# Reshaping a nanobody surface against MiaA

The binder in this tutorial covered a mixed patch of its target: a helix offering greasy leucines beside a glutamate, flanking loops with both acidic and basic side chains, and a second helix lined with acids. The target was MiaA from Gammaproteobacteria, the enzyme that attaches a dimethylallyl group to adenosine 37 of certain tRNAs; the chain used may be one domain of it. The binder was a nanobody, a single antibody domain that makes most of its contacts through three loops, CDR1, CDR2 and CDR3.

No binding was ever measured: the structures and the effects described here were all computed by a model.

Target sequence: PKAIFLMGPTASGKTALAIELRKILPVELISVDSARIYKGMDIGTAKPNAEELLAAPHRLLDIRDPSQAYSAADFRRDALAEMADITAAGRIPLLVGGTMLYFKALLEGLSPLP

Starting binder sequence: QVQLQESGGGLVQAGGSLRLSCAASGSISSIQASGWYRQAPGKEREFVATITSDGRTNYADSVKGRFTISRDNAKNTVYLQMNSLKPEDTAVYYCAVNARLPGNPLRGDVYWGQGTQVTVSS

Here is the predicted structure of the unmutated complex.
């Protein structure tokens, strides 16, 4: 299965680019950002604004209560499930974010120990 | 599933006011963002106003100071109060929401209404 990785630092314009890609490719966006996982933590996290959210759904955004842990292993599990779902629907996973540990966990799997 | 029903459109004279409503029905866990867009004949759909789940608003320059977006979380309804209407505000107005359903805890989906006509006569 194919996937597109759009990696870069926060506020690098990658969300806007991902939305433009969605206009020409059948992609679905998966957020790869350790801070944007958490509900209500909106200051300093550069979450998509309302216009961006209305332009495209973002998977794995605002999915965890800040009182609950969310690990790279959790991300790998959830991202693989979302990627499988997207692929089964005939679309292409577009992973967008800047949390390199999450990208590494997805691509290489998890080490036995930190 | 999720359906959006706009209401409140109609014919109004320049300088008048209208209040649009958009009620979201269906099993909804949360609404992450809501907005109003409009499309005049022969033109592309354009942004009018948006509001986030935490209440932050944004407006097109052409409507700032005249239009106010708001929402009622208990009713899953978003509103657009349109004051000091001008003939160039004539368009079909569409609401859109990014809503998360109980069966999809990891994402929201975007839903659009069918549109309501607003006509401002001079």
């Amino acid at each position: 299965p194919k996937a597109i990785f759009l990696m870069g630092p926060t506020a690098s314009g990658k969300t806007a680019l991902a939305i433009e890609l969605r206009k020409i490719l059948p992609v679905e966006l998966i957020s790869v950002d350790s801070a944007r996982i958490y509900k209500g933590m909106d200051i300093g996290t550069a979450k998509p604004n309302a216009e961006e959210l209305l332009a495209a759904p973002h998977r794995l955004l605002d999915i965890r209560d800040p009182s609950q842990a969310y690990s790279a292993a959790d991300f790998r599990r959830d991202a693989l499930a979302e990627m499988a779902d997207i692929t089964a629907a005939g679309r292409i996973p577009l992973l967008v974010g800047g949390t390199m540990l999450y990208f590494k966990a997805l691509l290489e799997g998890l080490s036995p120990l930190p | 599933q999720v359906q959006l029903q706009e209401s409140g459109g109609g014919l109004v004279q320049a300088g008048g006011s209208l209040r649009l409503s958009c009620a979201a029905s269906g099993s909804i866990s949360s609404i992450q963002a809501s907005g109003w867009y409009r499309q005049a004949p022969g033109k592309e759909r354009e942004f009018v106003a948006t509001i986030t789940s935490d209440g932050r608003t944004n407006y097109a320059d052409s409507v700032k100071g005249r239009f106010t977006i708001s929402r009622d979380n208990a009713k899953n309804t978003v509103y657009l109060q349109m004051n000091s209407l001008k003939p160039e505000d004539t368009a079909v107005y569409y609401c859109a929401v990014n809503a998360r359903l109980p069966g999809n805890p990891l994402r929201g989906d975007v839903y659009w209404g069918q549109g309501t006509q607003v006509t401002v006569s001079s």

Residues were numbered sequentially along each chain as shown, not by an antibody scheme.

In the starting model, the binder's A33, Y37 and V110 packed against L54 of the target, and N98 reached L53 beside it. F47 and T50 lay against the target's E51. Further along, the binder's L106 sat among L60, I63, D78 and E82, while its R107 paired with the target's D85. One awkward spot was the binder's D54, a negative charge close to the target's D42. Each variant below was compared with the running best, the most favorable design up to that point.

## CDR2 and CDR3 beside the leucine helix

The first variant carried the mutation N to L at position 58, in CDR2. The binder's N58 had made a hydrogen bond to the target's E51. The change is computed to be unfavorable, so the starting design remained the running best. L58 made only marginal contact with N49 and E51 of the target, and the binder's N98 no longer packed on L53. A likely reason is that leucine's side chain cannot form the hydrogen bond that asparagine had offered to E51.

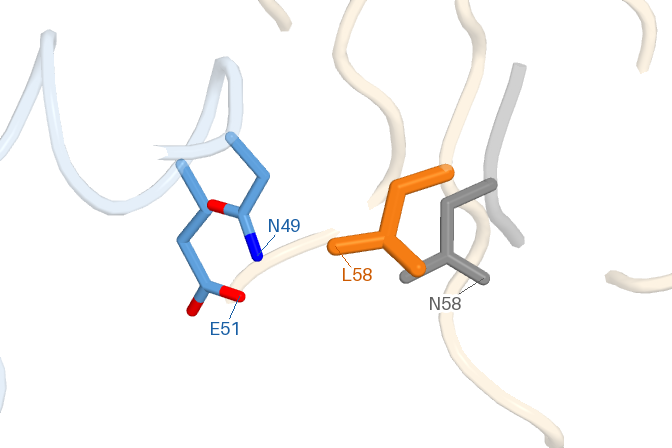
N to L at position 58, near N49 and E51 of the target, with the old side chain in gray, the new one in orange and the target's residues in blue. Only one of the repeated predictions is pictured each time, with dashes for its possible hydrogen bonds; a bond that most other predictions lack is treated as absent in the text.

Next came D to I at position 109, in CDR3. The binder's D109 had only grazed the target's P57. This variant is predicted to bind worse than the running best, which was kept. I109 found no lasting contact with the target. Elsewhere, the binder's R56 gained a salt bridge with D42, while N98 lost its packing on L53. The contacts gave no clear explanation, since one interaction was gained as another was lost.

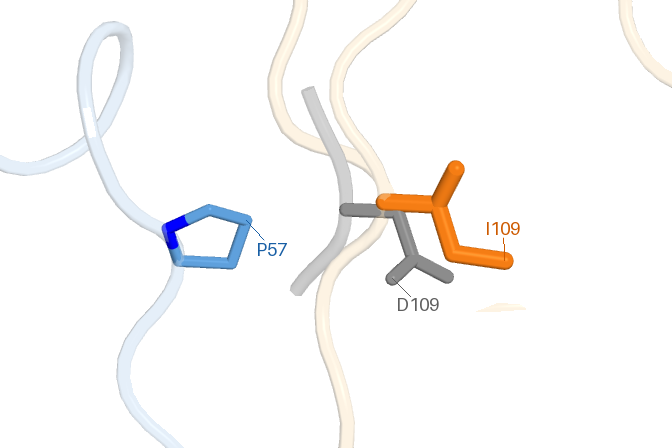
D to I at position 109, near P57 of the target.

Position 98, also in CDR3, was then changed from N to G. The side chain of N98 had bonded to the backbone of the target's L53 and packed on the same residue. The mutation is predicted to impair binding severely, and the running best did not change. The model gave no pose reliable enough for contacts to be read at G98. Glycine has no side chain with which to make either interaction, which probably accounts for much of the loss.

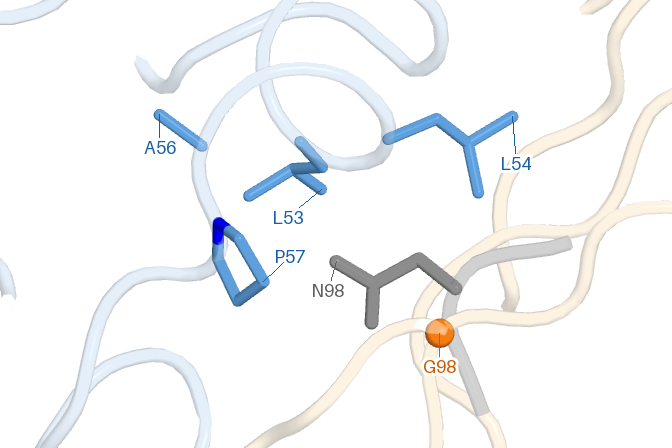
N to G at position 98, near L53, L54, A56 and P57 of the target.

## CDR1 over the leucines

In CDR1, the next variant replaced A with G at position 33. The binder's A33 had packed on A50, L53 and L54 of the target. The replacement is predicted to strongly destabilize the complex, and it was not carried forward. Again no dependable placement emerged for the new residue. Glycine lacks alanine's methyl group, so some greasy contact was presumably lost, though so small a group hardly explains so large an effect.

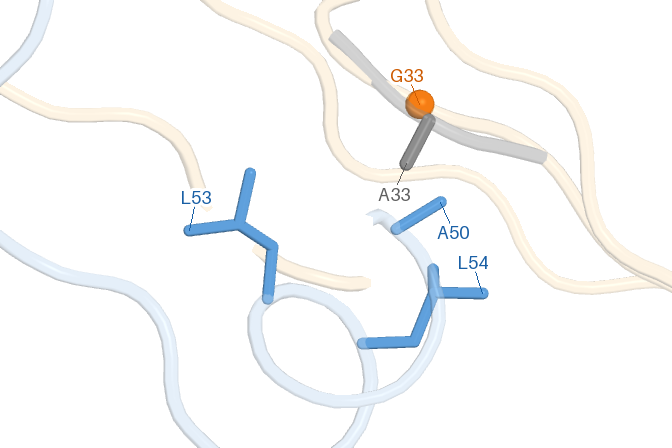
A to G at position 33, near A50, L53 and L54 of the target.

One position earlier, Q became M at position 32. The binder's Q32 had formed a hydrogen bond to the target's D62. This mutation is predicted to improve binding, and the variant became the running best. M32 packed on L53, L61 and D62, and the binder's V110 also gained contact with A56. Methionine's long, nonpolar side chain probably suited the two leucines better than glutamine's polar one, even at the cost of a hydrogen bond.

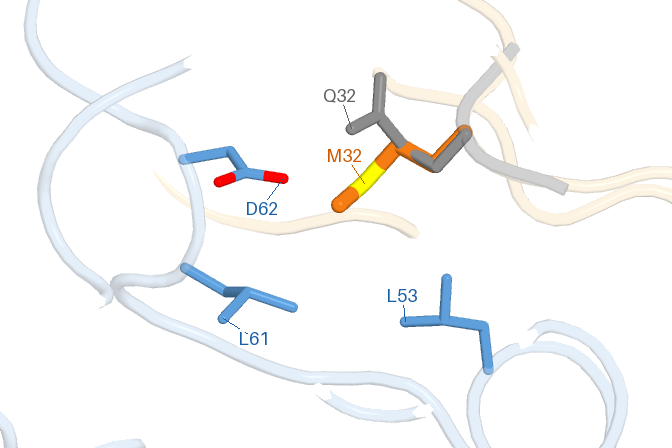
Q to M at position 32, near L53, L61 and D62 of the target.

## The tip and far side of CDR3

Attention moved to the binder's L106, which was mutated from L to G. The leucine had packed on L60, I63, D78 and E82 of the target, and its backbone had bonded to the backbone of L60. The variant is computed to be unfavorable, so the design with M32 stayed in place. G106 kept the backbone bond but lost all the side-chain packing; the binder's R100 gained contact with D62. The missing greasy side chain seems the likeliest cause.

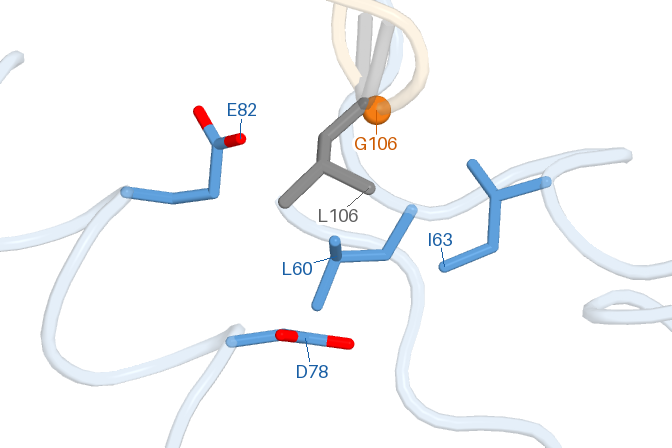
L to G at position 106, near L60, I63, D78 and E82 of the target.

A variant with four mutations followed: D to V at position 54, L to G at position 106, G to Y at position 108 and V to Q at position 110. Before the change, the binder's D54 sat near the like-charged D42, and L106 made the contacts just described. G108 shared a backbone-to-backbone bond with the target's H58, and V110 packed on L54, A56 and P57.

Together, the four are predicted to stabilize the complex, and this variant became the running best. The whole binder shifted on the target. V54 now packed on D62, the backbone of G106 bonded to R59, and Y108 packed on P57 and R59 while its backbone bonded to E28. The side chain of Q110 bonded to the backbone of L54. M32 gained P57 and H58 but gave up L61; T50 gained a bond to the backbone of E51; A33 no longer packed on A50, and N98 no longer bonded to the backbone of L53. Removing the like charge at position 54 may have helped, but this variant alone could not divide the credit.

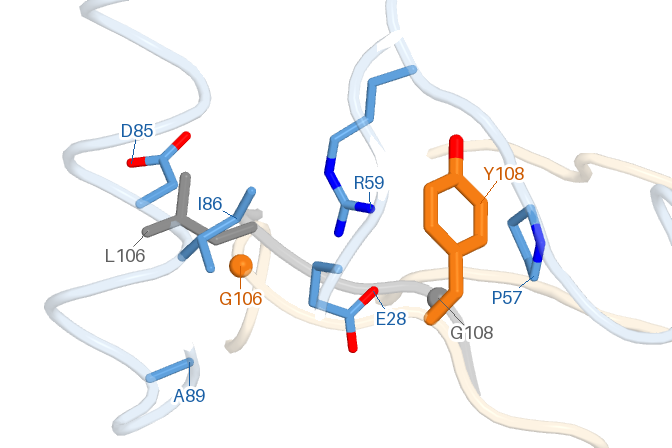
L to G at position 106 and G to Y at position 108, near E28, P57, R59, D85, I86 and A89 of the target, with the old binder laid onto the new pose.

With the binder in its new position, N98 was tested again, this time from N to D. Its side chain now bonded to the backbone of the target's L54 and packed on L54 and P57. The mutation is computed to be highly unfavorable, and N98 was retained. No trustworthy contacts could be assigned to D98. Aspartate is almost the same size as asparagine, so its negative charge is the more likely problem.

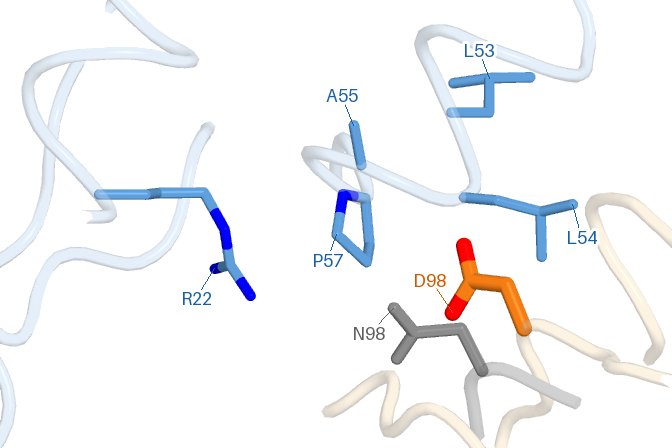
N to D at position 98, near R22, L53, L54, A55 and P57 of the target.

The new glycine at position 106 was next changed from G to S. Its backbone had been bonded to the target's R59. This variant is predicted to bind far worse than the running best, which stood. The model could not settle on a clear arrangement for S106. Serine is small, but it adds a side chain where there had been none, and in this pose there may have been little room for it.

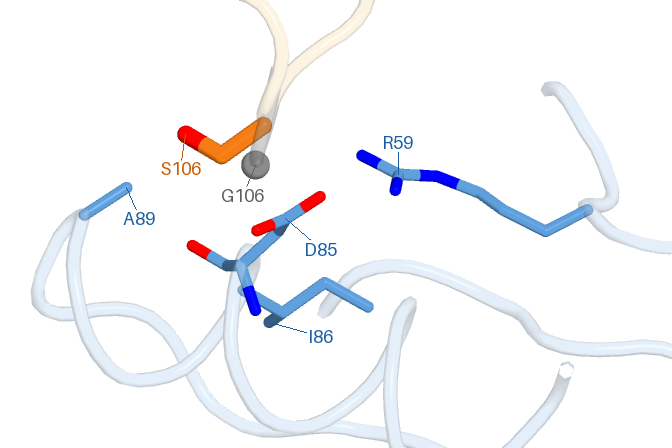
G to S at position 106, near R59, D85, I86 and A89 of the target.

Two residues on, Y was replaced by V at position 108. The binder's Y108 had packed on P57 and R59 of the target, with its backbone bonded to E28. The change is predicted to impair binding badly, and the tyrosine was kept. V108 touched only P57, and the binder shifted again. M32 lost L53, P57 and H58, while N58 gained packing on E51, N98 a bond to the backbone of L53, and R100 a bond to the backbone of L61. Valine is smaller and has no aromatic ring, which probably left it a poor substitute beside P57 and R59.

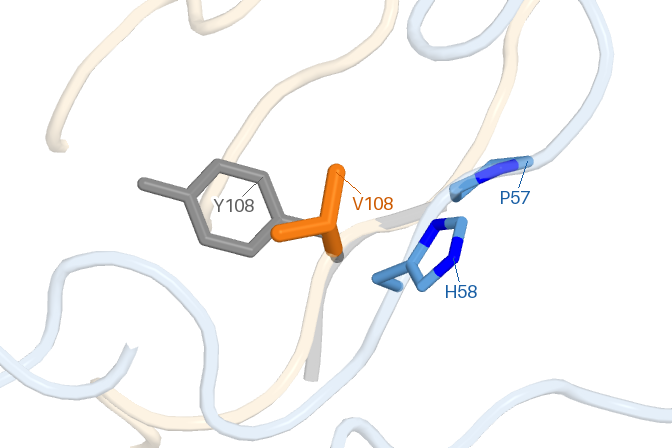
Y to V at position 108, near P57 and H58 of the target, with the old binder laid onto the new pose.

## CDR2 and CDR1 around N49, A50 and E51

The mutation N to L at position 58 was now tried in the current design. Here the binder's N58 packed on N49 of the target, and its side chain bonded to the backbone of A50, not to E51 as at the start. In this setting the mutation is predicted to bind better, and it gave a new running best. L58 kept the packing on N49 but lost the hydrogen bond. The contacts alone did not explain the gain; they showed only that the residue's surroundings differed from those in the starting design.

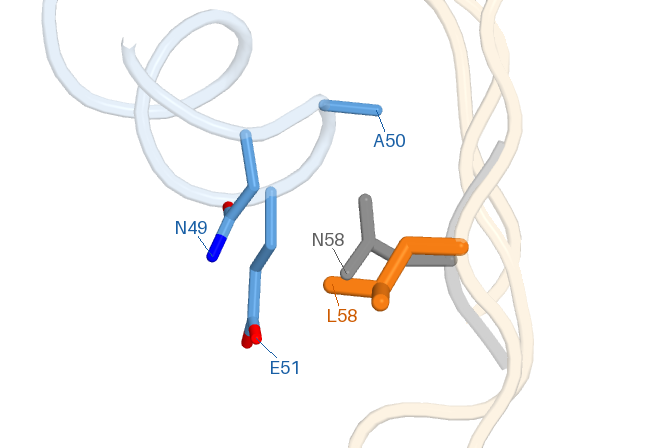
N to L at position 58, near N49, A50 and E51 of the target, in the shifted pose.

Back in CDR1, A became T at position 33. The alanine had packed on L53 and L54 of the target. This variant is predicted to destabilize the complex, so A33 stayed. T33 still touched both leucines, and L58 gained E51. However, M32 lost L53, T50 lost its packing on E51, and the backbone of Y108 lost its bond to E28. Threonine is larger and more polar than alanine, and probably fitted less easily against the leucines.

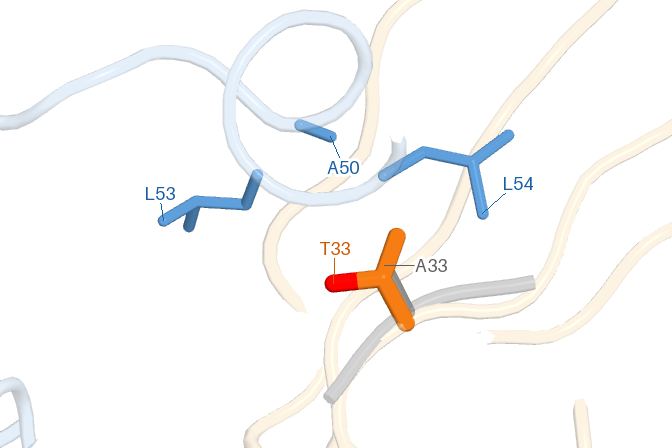
A to T at position 33, near A50, L53 and L54 of the target.

In CDR2, T was swapped for I at position 52. The binder's T52 had packed on A50 of the target. The swap is computed to be very unfavorable, and the running best was unchanged. I52 still packed on A50, but the binder moved. F47 gained L54, V54 gained D42 and L58 gained E51, while M32 lost H58 and T50 lost both its packing on E51 and its bond to that residue's backbone. Isoleucine's extra bulk may have pushed the neighboring contacts out of place.

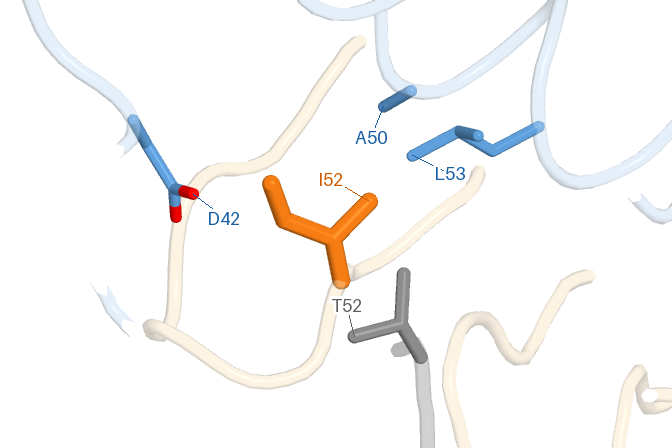
T to I at position 52, near D42, A50 and L53 of the target.

## Charges and small side chains across the loops

Another variant combined S to R at position 34, R to L at position 100, N to S at position 104 and P to A at position 105. The binder's S34 had lain at the edge of L54 and N104 at the edge of A89. R100 had formed a salt bridge with E82 despite sitting near the like-charged R59, and P105 had packed on D85. The combination is predicted to impair binding greatly and was not kept. R34 remained marginal, L100 and S104 had no lasting contact, and A105 packed on A89 instead of D85. The backbone of Y108 also lost its bond to E28. Losing the salt bridge from R100 is a plausible contributor, but its share could not be separated from the others.

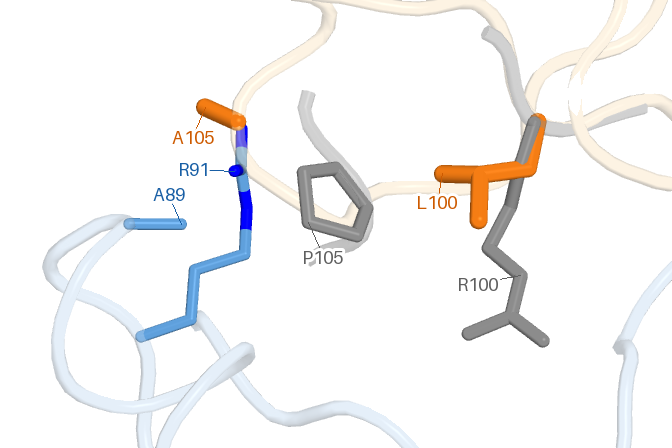
P to A at position 105 and R to L at position 100, near A89 and R91 of the target, with the old binder laid onto the new pose.

Position 54 was then returned from V to D. The valine had packed on the target's D62. The reversal is predicted to bind far worse, so V54 was retained. The contacts at D54 could not be modelled with confidence. A negative charge placed beside the acidic D62 would be expected to repel it, a likely reason for the loss.

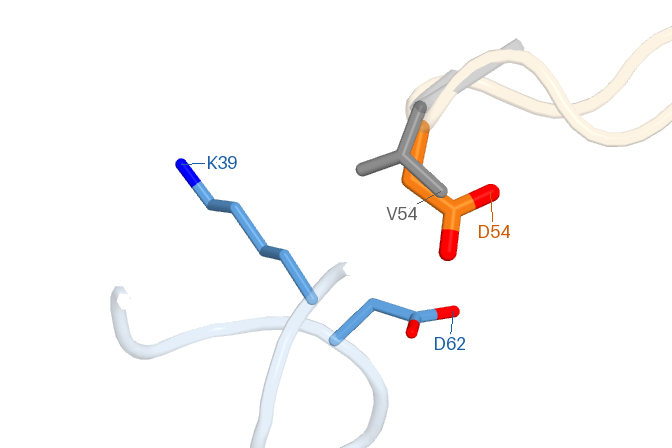
V to D at position 54, near K39 and D62 of the target, with the variant laid onto the earlier design's pose.

Position 33 was also changed from A to F. As before, the alanine had packed on L53 and L54 of the target. The mutation is predicted to destabilize the complex strongly, and alanine remained. The prediction left the position of F33 unresolved. Phenylalanine is greasy enough for leucines, so its much larger size is the likelier fault.

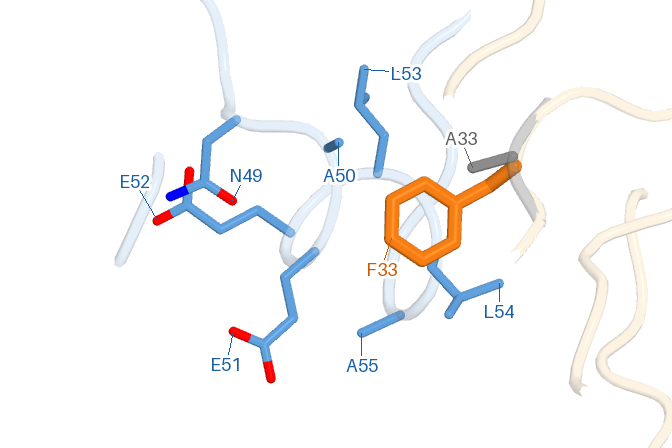
A to F at position 33, near N49, A50, E51, E52, L53, L54 and A55 of the target, with the variant laid onto the earlier design's pose.

At the start of CDR3, A became D at position 96. The binder's A96 had packed on L54 of the target. The variant is computed to be unfavorable, and the running best held. D96 still packed on L54, but A33 lost L53, the backbone of Y108 lost E28, and the side chain of Q110 lost its bond to the backbone of L54. A charged side chain was probably a poor match for a greasy leucine.

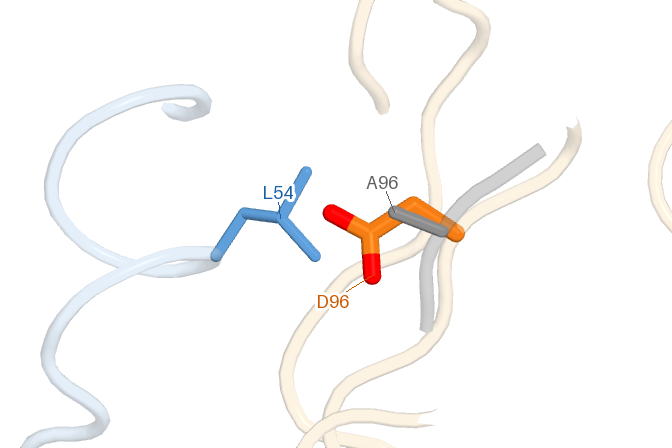
A to D at position 96, near L54 of the target.

In CDR2, R was replaced by V at position 56. The arginine had formed salt bridges with D42 and D62 of the target, packed on D42 and K47, and bonded through its side chain to the backbone of P48, all despite the like charge of K47. The replacement is predicted to impair binding drastically, and R56 was kept. V56 had no well-defined place in the model. Valine carries no charge to pair with the two aspartates, which probably explains much of the loss.

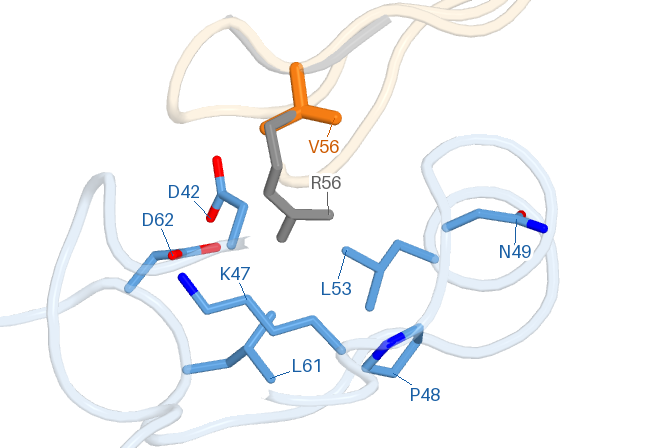
R to V at position 56, near D42, K47, P48, N49, L53, L61 and D62 of the target, with the variant laid onto the earlier design's pose.

A further variant combined S to D at position 34, G to S at position 35, L to I at position 58 and N to D at position 98. S34 and G35 had lain at the edge of the target's L54, L58 had packed on N49, and N98 had bonded to the backbone of L54 while packing on L54 and P57. The set is computed to be extremely unfavorable, and the running best was left as it was. None of the four new residues could be placed reliably. N to D at position 98 had been strongly unfavorable by itself in an earlier design, so it may have weighed heavily here; the other three could not be judged separately.

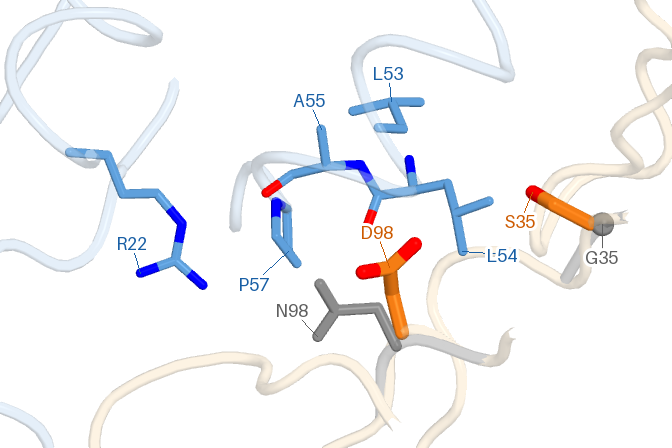
N to D at position 98 and G to S at position 35, near R22, L53, L54, A55 and P57 of the target, with the variant laid onto the earlier design's pose.

## The assembled interface

The overall best was the design that had gained L58 in the shifted pose. It differed from the start by M32, V54, L58, G106, Y108 and Q110, and is predicted to bind far better than the starting design, with a confidently modelled interface.

Final binder sequence: QVQLQESGGGLVQAGGSLRLSCAASGSISSIMASGWYRQAPGKEREFVATITSVGRTLYADSVKGRFTISRDNAKNTVYLQMNSLKPEDTAVYYCAVNARLPGNPGRYDQYWGQGTQVTVSS

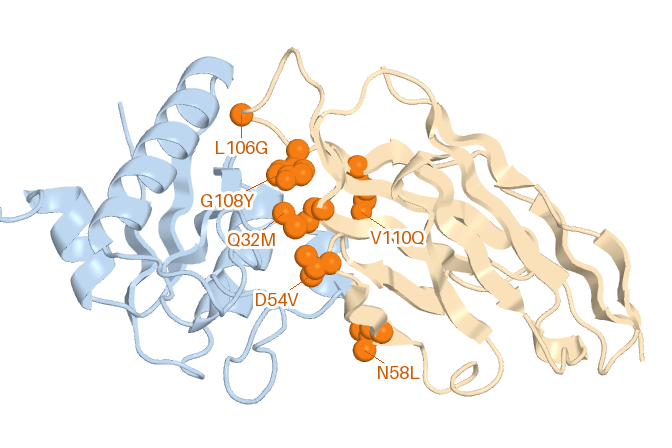
The whole final complex, with the target in pale blue, the binder in pale orange and the side chains that differ from the start as orange spheres.

## What this target wants from a binder

The predictions favored a small, nonpolar residue facing L53 and L54 of the target. At binder position 33, alanine outdid glycine, threonine and phenylalanine, so both too little and too much side chain appeared costly. Alanine was also preferred to aspartate at position 96. Close by, methionine at position 32 was favored over glutamine.

Asparagine at position 98 looked central: its side chain reached the backbone of the leucine helix, and neither glycine nor aspartate replaced it. Threonine at position 52 was preferred to the bulkier isoleucine.

Toward the target's D42 and D62, the predictions favored a positive charge at position 56 and warned against a negative one at position 54. In CDR3, they favored tyrosine over valine at position 108, beside P57 and R59. R100, which paired with E82, looked worth keeping, but it was changed only alongside other residues.

Two positions depended on the pose. Leucine at position 58 was unfavorable in the starting design and favorable after the binder shifted. At position 106, glycine alone was unfavorable at first, yet it belonged to the favorable combination, after which even serine was poorly tolerated. The separate value of Q110 was never tested. The broad guidance from these predictions was to keep the leucine contacts compact, meet the acids with positive charge, and reconsider each position whenever the binder moves.